# Side-chain swaps in a minibinder against a gamma carbonic anhydrase family protein

The target is a gamma carbonic anhydrase family protein from Rhodococcus.

Target sequence: MAVYALGDRVPDIHPDAWVHPDAVVIGNVTLGAHASVWPTAVLRGDYGSITVGEYTNIQDGTIIHTTAIQSTIIGARCVVGHNAHIESATIGDGCLVGSGSLVLNGATLGAGSQVAAGALVPPRFELPERRMAMGVPAKVREGFELPEGSFEENAKMYAANADYYRTALRRID

Starting binder sequence: QPLDFPRFFSANGYQFRFQQILEELAEAPGSVEDDEELRKLFELRRKFLEYARQGGAGPDFERALDAFTRHAQEFLDRLARR

Predicted starting complex, target first:
């Protein structure tokens, strides 16, 4: 288990949240009920805080950091894909952060929005609710609005997978 | 109401196929430029989830879910060839 206090900064992990043994959680990190953190992900809450809402999954290799000026807030029922980087951003409920994407300092993702795989969301970028951001640098996709609840079942699936891992995963070396 | 994917789908092998398609349907919108195709993609995904959410067992349910899985895969393949 790689869950660390850093001085007085102690992770607050809900008992129904799950952290893979090979994930790293440091300092001022709060994980809501049924949140999950998958292998090799790093959540480092050393300067500011990191909050992960209920039913949100932080997938393999994702790096979440924060700054002294602005905390990182990730809402409920989000899907944060593999190898993402999130730095001092505010992410609303029900968002998808695509695999390999970057969400940089001060960016905001409105509820139900999506960042496409591999996209670079620049500092202080504002993605409205239920819109998509695509490309490098990311731009808002014109003329389209995501349906409500677009990623809710994906988030629930990951929570169910985490429950399975909690009891079925065993180290054999 | 929470979904109980691990118990249901592990017993029938559906967990891997269902998870694969659901993840592909979630990520595919980022590569779809046509709004009508994008709307169809989300409608297909919603129907797929409704089928799986209702649950079921036996050959009739499995055939229906397999048909939806093939339809979703064909749609995703068509989008990739454009």

All structures and binding outcomes described here are computed, not measured.

Mutant 1. Applied to the starting design, L3Y, A26N and R53K are predicted to favor binding, and this mutant becomes the current lead. In the binder's opening loop, Tyr3 reaches target Met157 and Ala160, whereas leucine has no steady partner. Asn26, on helix 1, keeps alanine's contact with target Phe151 and adds Leu96 and a backbone hydrogen bond to Gln114. On helix 2, Lys53 still rests against target Glu153 but gives up arginine's salt bridge. The gains may outweigh this and other losses, though no single swap can be credited.

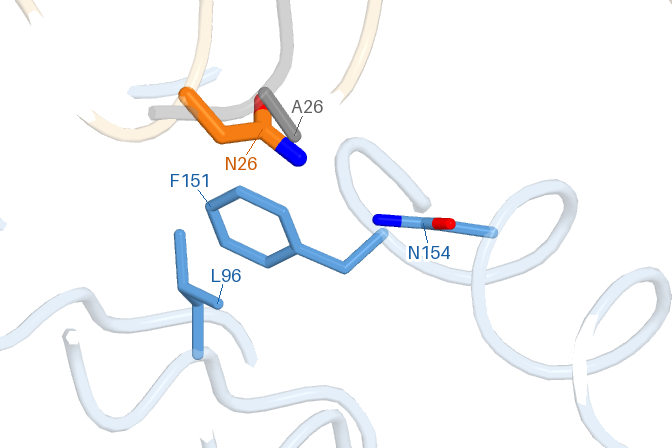
A26N beside target Leu96, Phe151 and Asn154, with the old side chain gray, the new one orange and target residues blue. Throughout, dashed lines are the polar contacts of just the one model drawn; the text counts only contacts that most of the models share.

Mutant 2. Carrying L49T, the binder is expected to bind better than the current lead, and the swap is kept. On helix 2, leucine lies against target Ser150, while threonine only grazes Gly149, Ser150 and Glu153. Binder Ala52 now meets target Glu153, so a smaller, more polar residue may let the helix settle against this polar patch.

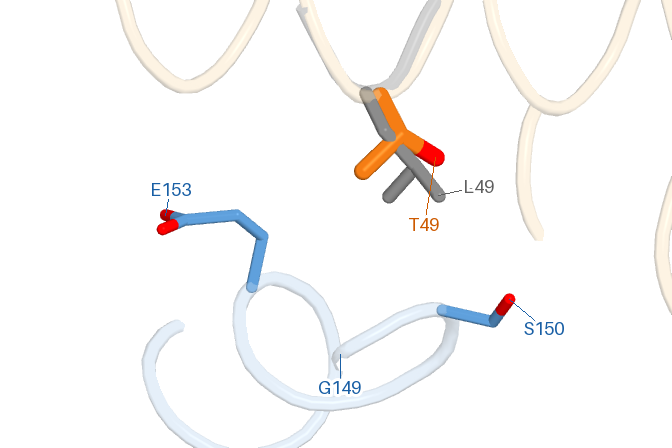
L49T near target Gly149, Ser150 and Glu153.

Mutant 3. The binder receives E23K, E27Q, D34Y and L38N. The predicted outcome is a steep decline, and the lead stands. In the lead, Glu23 and Glu27 on helix 1 hydrogen-bond to target Tyr158 and Ser99, respectively. Loop residue Asp34 brushes target Arg141, and Leu38 on helix 2 lies against target Arg141 and Phe144. The mutant cannot be placed reliably on the target; removing three acidic groups or making a packing residue polar could be responsible.

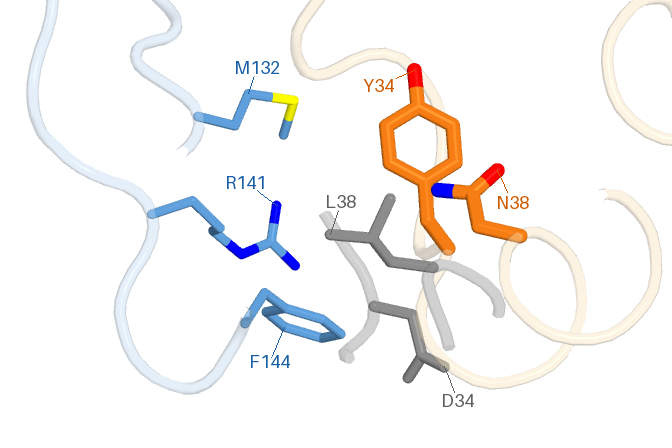
L38N and D34Y laid onto the lead's pose, with target Met132, Arg141 and Phe144.

Mutant 4. The Q15R mutant's modelled grip on the target is about as tight as before, so the lead is unchanged. On helix 1, Gln15 hydrogen-bonds to target Asn161, while arginine finds no lasting partner. Binder Gln19 also loses its bond to that asparagine, suggesting that these bonds contribute little here.

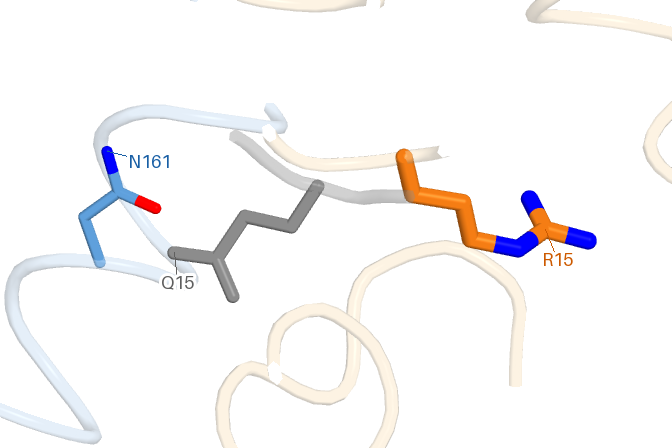
Q15R near target Asn161.

Mutant 5. With N12I, E27D and V32A in place, the target is predicted to be engaged far worse than by the current lead, which is retained. In the lead, Asn12 on helix 1 has no steady contact, Glu27 bonds to target Ser99, and loop residue Val32 makes a backbone hydrogen bond to target Arg141. No dependable bound arrangement emerges. Aspartate may be too short to reach the serine, or alanine may support the loop less well.

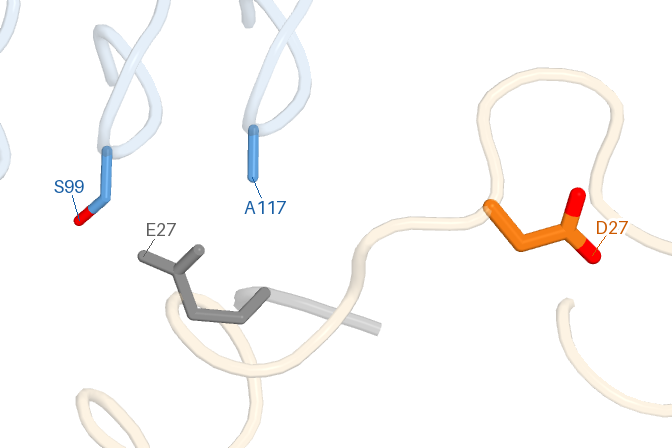
E27D laid onto the lead's pose, with target Ser99 and Ala117.

Mutant 6. Applied to the current lead, Q15R and L22F are computed to favor binding, and both are carried forward. On helix 1, Leu22 touches only target Asn154, whereas the larger phenylalanine spans Glu153, Asn154 and Met157. Binder Arg15 this time keeps the hydrogen bond to target Asn161 and lies along that residue and Ala160. Binder Glu23 gains a bond to target His82. Since Q15R alone is neutral, the gain appears to come from L22F, either by itself or in cooperation with the arginine.

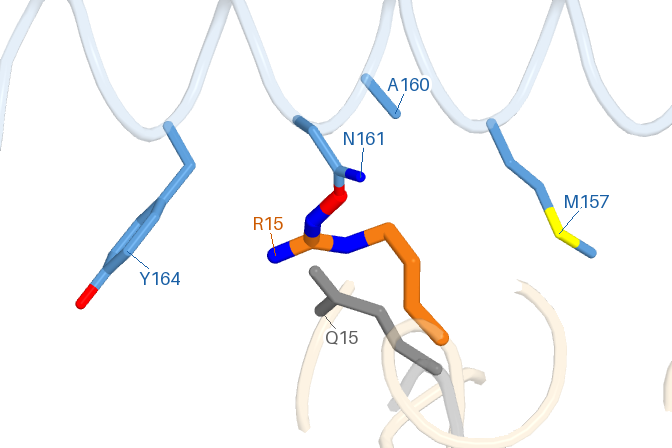
Q15R with target Met157, Ala160, Asn161 and Tyr164.

Mutant 7. Carrying R15Y, F18M, P29K and R39H, the binder is predicted to bind far worse than the current lead, and the swaps are dropped. On the lead's helix 1, Arg15 engages target Ala160 and Asn161, Phe18 meets target Met157, and Pro29 meets target Met132. Arg39 on helix 2 only skims target Phe144. Disturbing three helix 1 contacts at once is a plausible cause, but the mutant's position is too uncertain to tell.

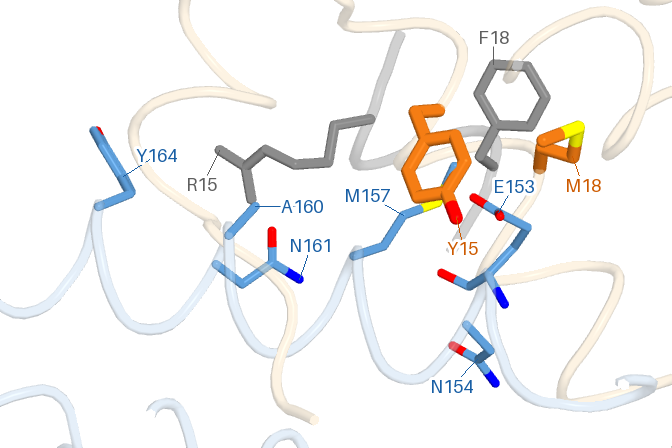
R15Y and F18M laid onto the lead's pose, with target residues including Met157, Ala160 and Asn161.

Mutant 8. The binder receives D4T, F9Q, F18I and E24A. The computed outcome is an improvement, giving a new lead. Binder positions 4 and 9, in the opening loop, and 24, on helix 1, have no steady target contact before or after. Ile18 preserves phenylalanine's hydrophobic contact with target Met157, while binder Phe22 loses its own. The contacts do not explain the gain.

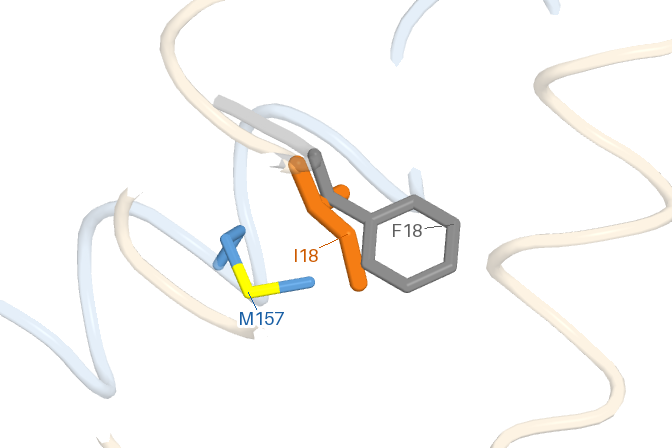
F18I beside target Met157.

Mutant 9. The D35N mutant's predicted grip is far looser than before, and the lead stays. On helix 2, Asp35 forms a salt bridge with target Arg141 and rests on Phe144. Asparagine keeps the Phe144 contact and hydrogen-bonds to Arg141 and the backbone of target Glu142 and Gly143. Contacts also shift elsewhere, but the two side chains are nearly the same size, so the lost charge is the likeliest cause. Extra hydrogen bonds apparently cannot replace this ion pair.

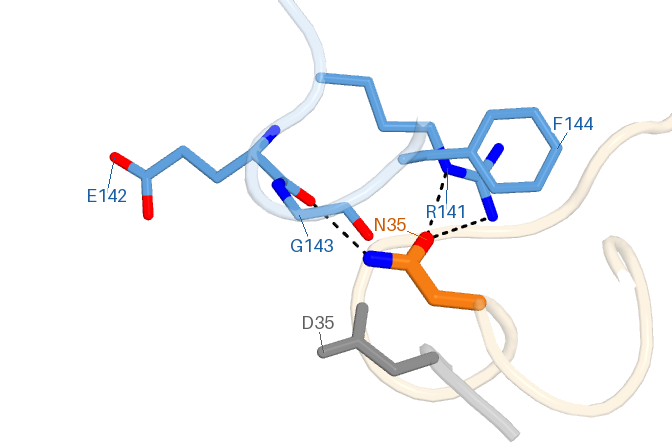
D35N with target Arg141, Glu142, Gly143 and Phe144.

Mutant 10. With P29V in place, the target is expected to be engaged worse than by the current lead, so proline stays. At the end of helix 1, Pro29 sits against target Met132, while valine meets Gln114. Binder Asn26 loses its backbone bond to that glutamine, and binder Arg46 leaves target Pro147. Proline's ring restricts the backbone and may help hold this corner in a suitable shape.

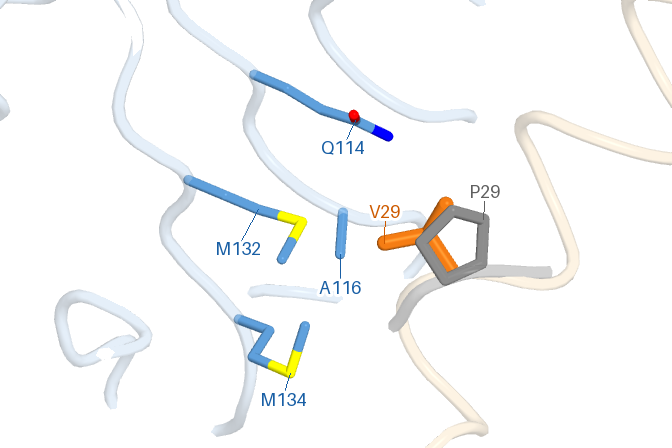
P29V with target Gln114, Ala116, Met132 and Met134.

Mutant 11. Applied to the current lead, D35N and F61Y strongly disfavor predicted binding, and neither is kept. Binder Phe61, on helix 3, has no steady target contact, and the mutant yields no trustworthy complex. Losing the salt bridge to target Arg141 could account for the decline, leaving the effect of F61Y unknown.

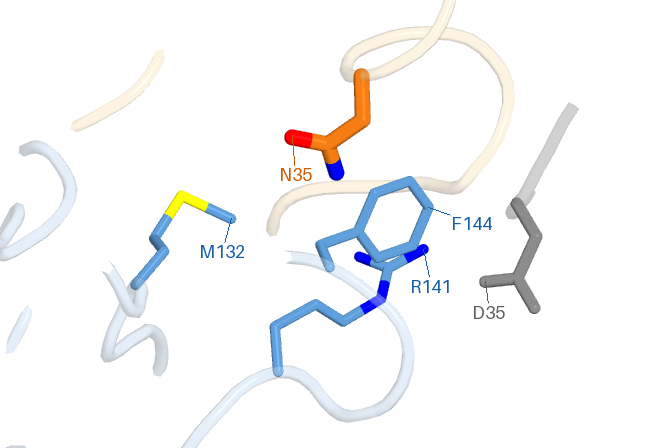
D35N laid onto the lead's pose, with target Met132, Arg141 and Phe144.

Mutant 12. Carrying N12I, P29V and D35N, the binder is modelled as binding far worse than the current lead, which stands. Binder Asn12 touches target Tyr164 in this lead, as does isoleucine. Val29 retains target Met132 this time, so valine need not break that contact. Binder Asn35 again trades the salt bridge for hydrogen bonds, and the bonds from binder Asn26 and Glu27 to target Gln114 and Ser99 disappear. P29V and D35N each hurt alone, so N12I cannot be judged.

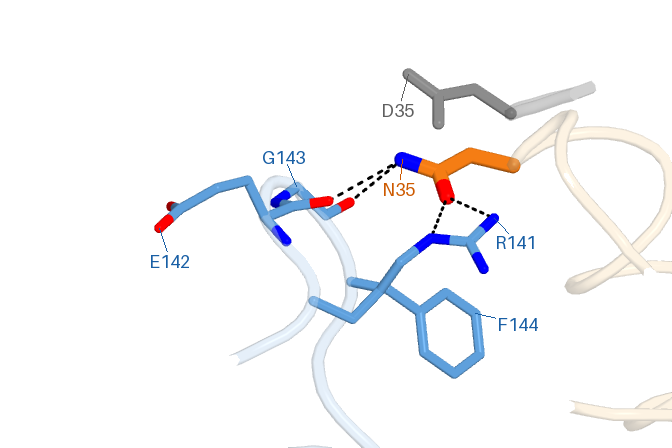
D35N near target Arg141, Glu142, Gly143 and Phe144.

Mutant 13. The binder receives F16A, P29V, G30N and E33L. The predicted outcome is a large decline, and the lead is retained. Trimming Phe16 on helix 1 removes its packing against target Asn161 and Tyr164, and loop residue Leu33 lacks glutamate's backbone bond to target Arg141. Binder Val29 touches target Ala116 and Met132. Binder Asn30 bonds to the backbone of target Ala117, whereas glycine only brushes Ala116 and Met134. These additions seemingly cannot offset the losses.

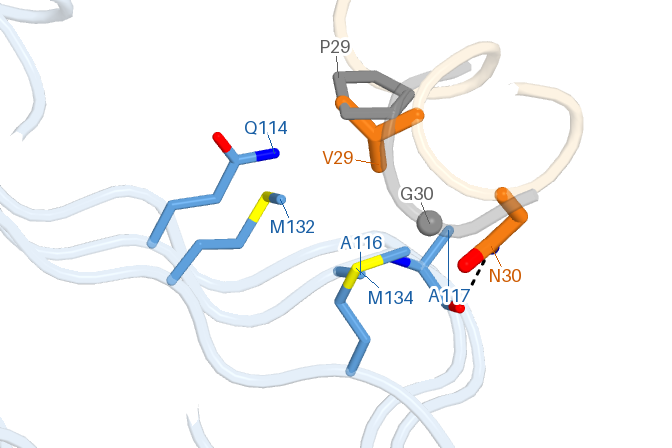
P29V and G30N with target Gln114, Ala116, Ala117, Met132 and Met134.

Mutant 14. With Q9E, V32L, R39N and T49M, the mutant's computed grip is far looser than before, and all four are discarded. In the lead, Gln9 has no steady partner, Val32 makes its backbone bond to target Arg141, and binder Arg39 and Thr49 make only glancing contacts. No reliable pose reveals the cause. Methionine may crowd the patch where threonine outperforms leucine, or Leu32 may distort the binder's loop.

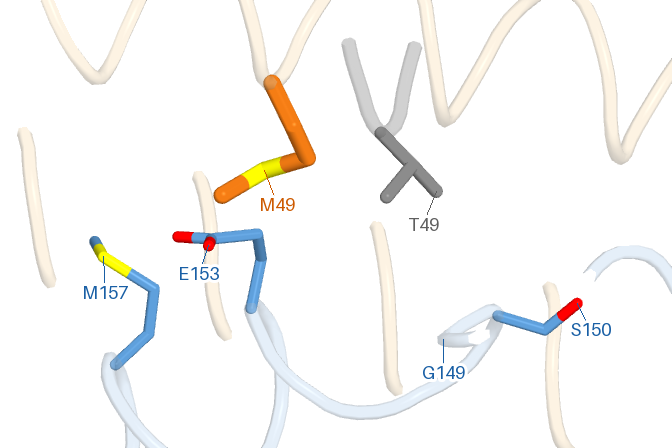
T49M with target Gly149, Ser150, Glu153 and Met157.

Mutant 15. With Q19E, F22L and F42S in place, the target is predicted to be engaged far worse than by the current lead, which remains. In the lead, Gln19 bonds to target Asn154 and touches Tyr158, and binder Phe22 covers target Glu153 and Asn154. Phe42 on helix 2 nestles among target Met132, Phe144 and Leu146. The mutant has no convincing placement. Serine probably fills that hydrophobic patch poorly, but the added charge and the reversal of L22F may also matter.

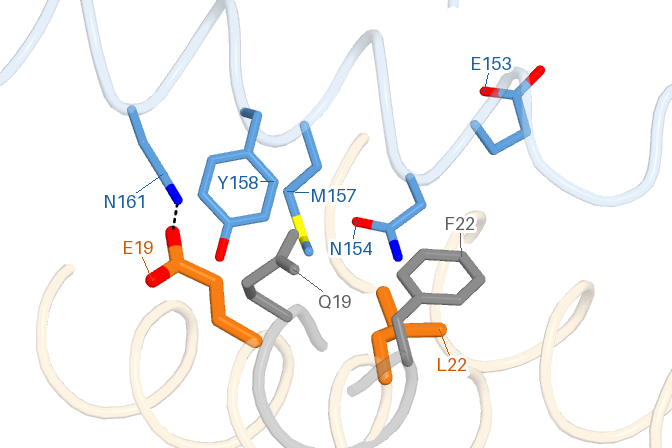
Q19E and F22L laid onto the lead's pose, with target Glu153, Asn154, Met157, Tyr158 and Asn161.

The best design is mutant 8, predicted to bind far better than the start, with a confidently modelled interface. It carries L3Y, D4T, F9Q, Q15R, F18I, L22F, E24A, A26N, L49T and R53K.

Final sequence: QPYTFPRFQSANGYRFRIQQIFEALNEAPGSVEDDEELRKLFELRRKFTEYAKQGGAGPDFERALDAFTRHAQEFLDRLARR

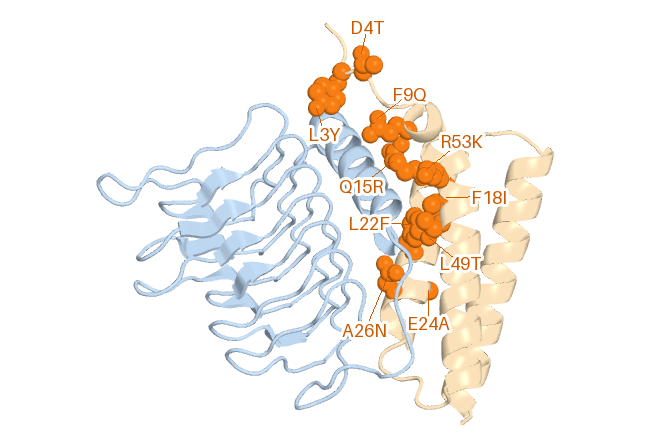
The final complex, with the target pale blue, the binder pale orange and side chains that differ from the start as orange spheres.

The predictions most clearly favor a negative charge at binder position 35, facing target Arg141. They also prefer proline to valine at binder position 29, threonine to leucine at 49, and phenylalanine to leucine at 22, at least alongside Arg15.

Other preferences rest on contacts and combined swaps, so they are less certain. On helix 2, the favored design sets hydrophobic Leu38 and Phe42 against the target patch around Met132 and Phe144. On helix 1, it places nonpolar Phe16 and Ile18 against target Tyr164 and Met157, while polar Gln19, Glu23, Asn26 and Glu27 of the binder supply hydrogen bonds. Between the helices, Val32 and Glu33 make backbone bonds to target Arg141.

The predictions argue against neutralizing binder Asp35 or replacing Pro29 with valine and, more tentatively, against trimming Phe16 or Phe42, enlarging Thr49, or altering the loop between the first two helices.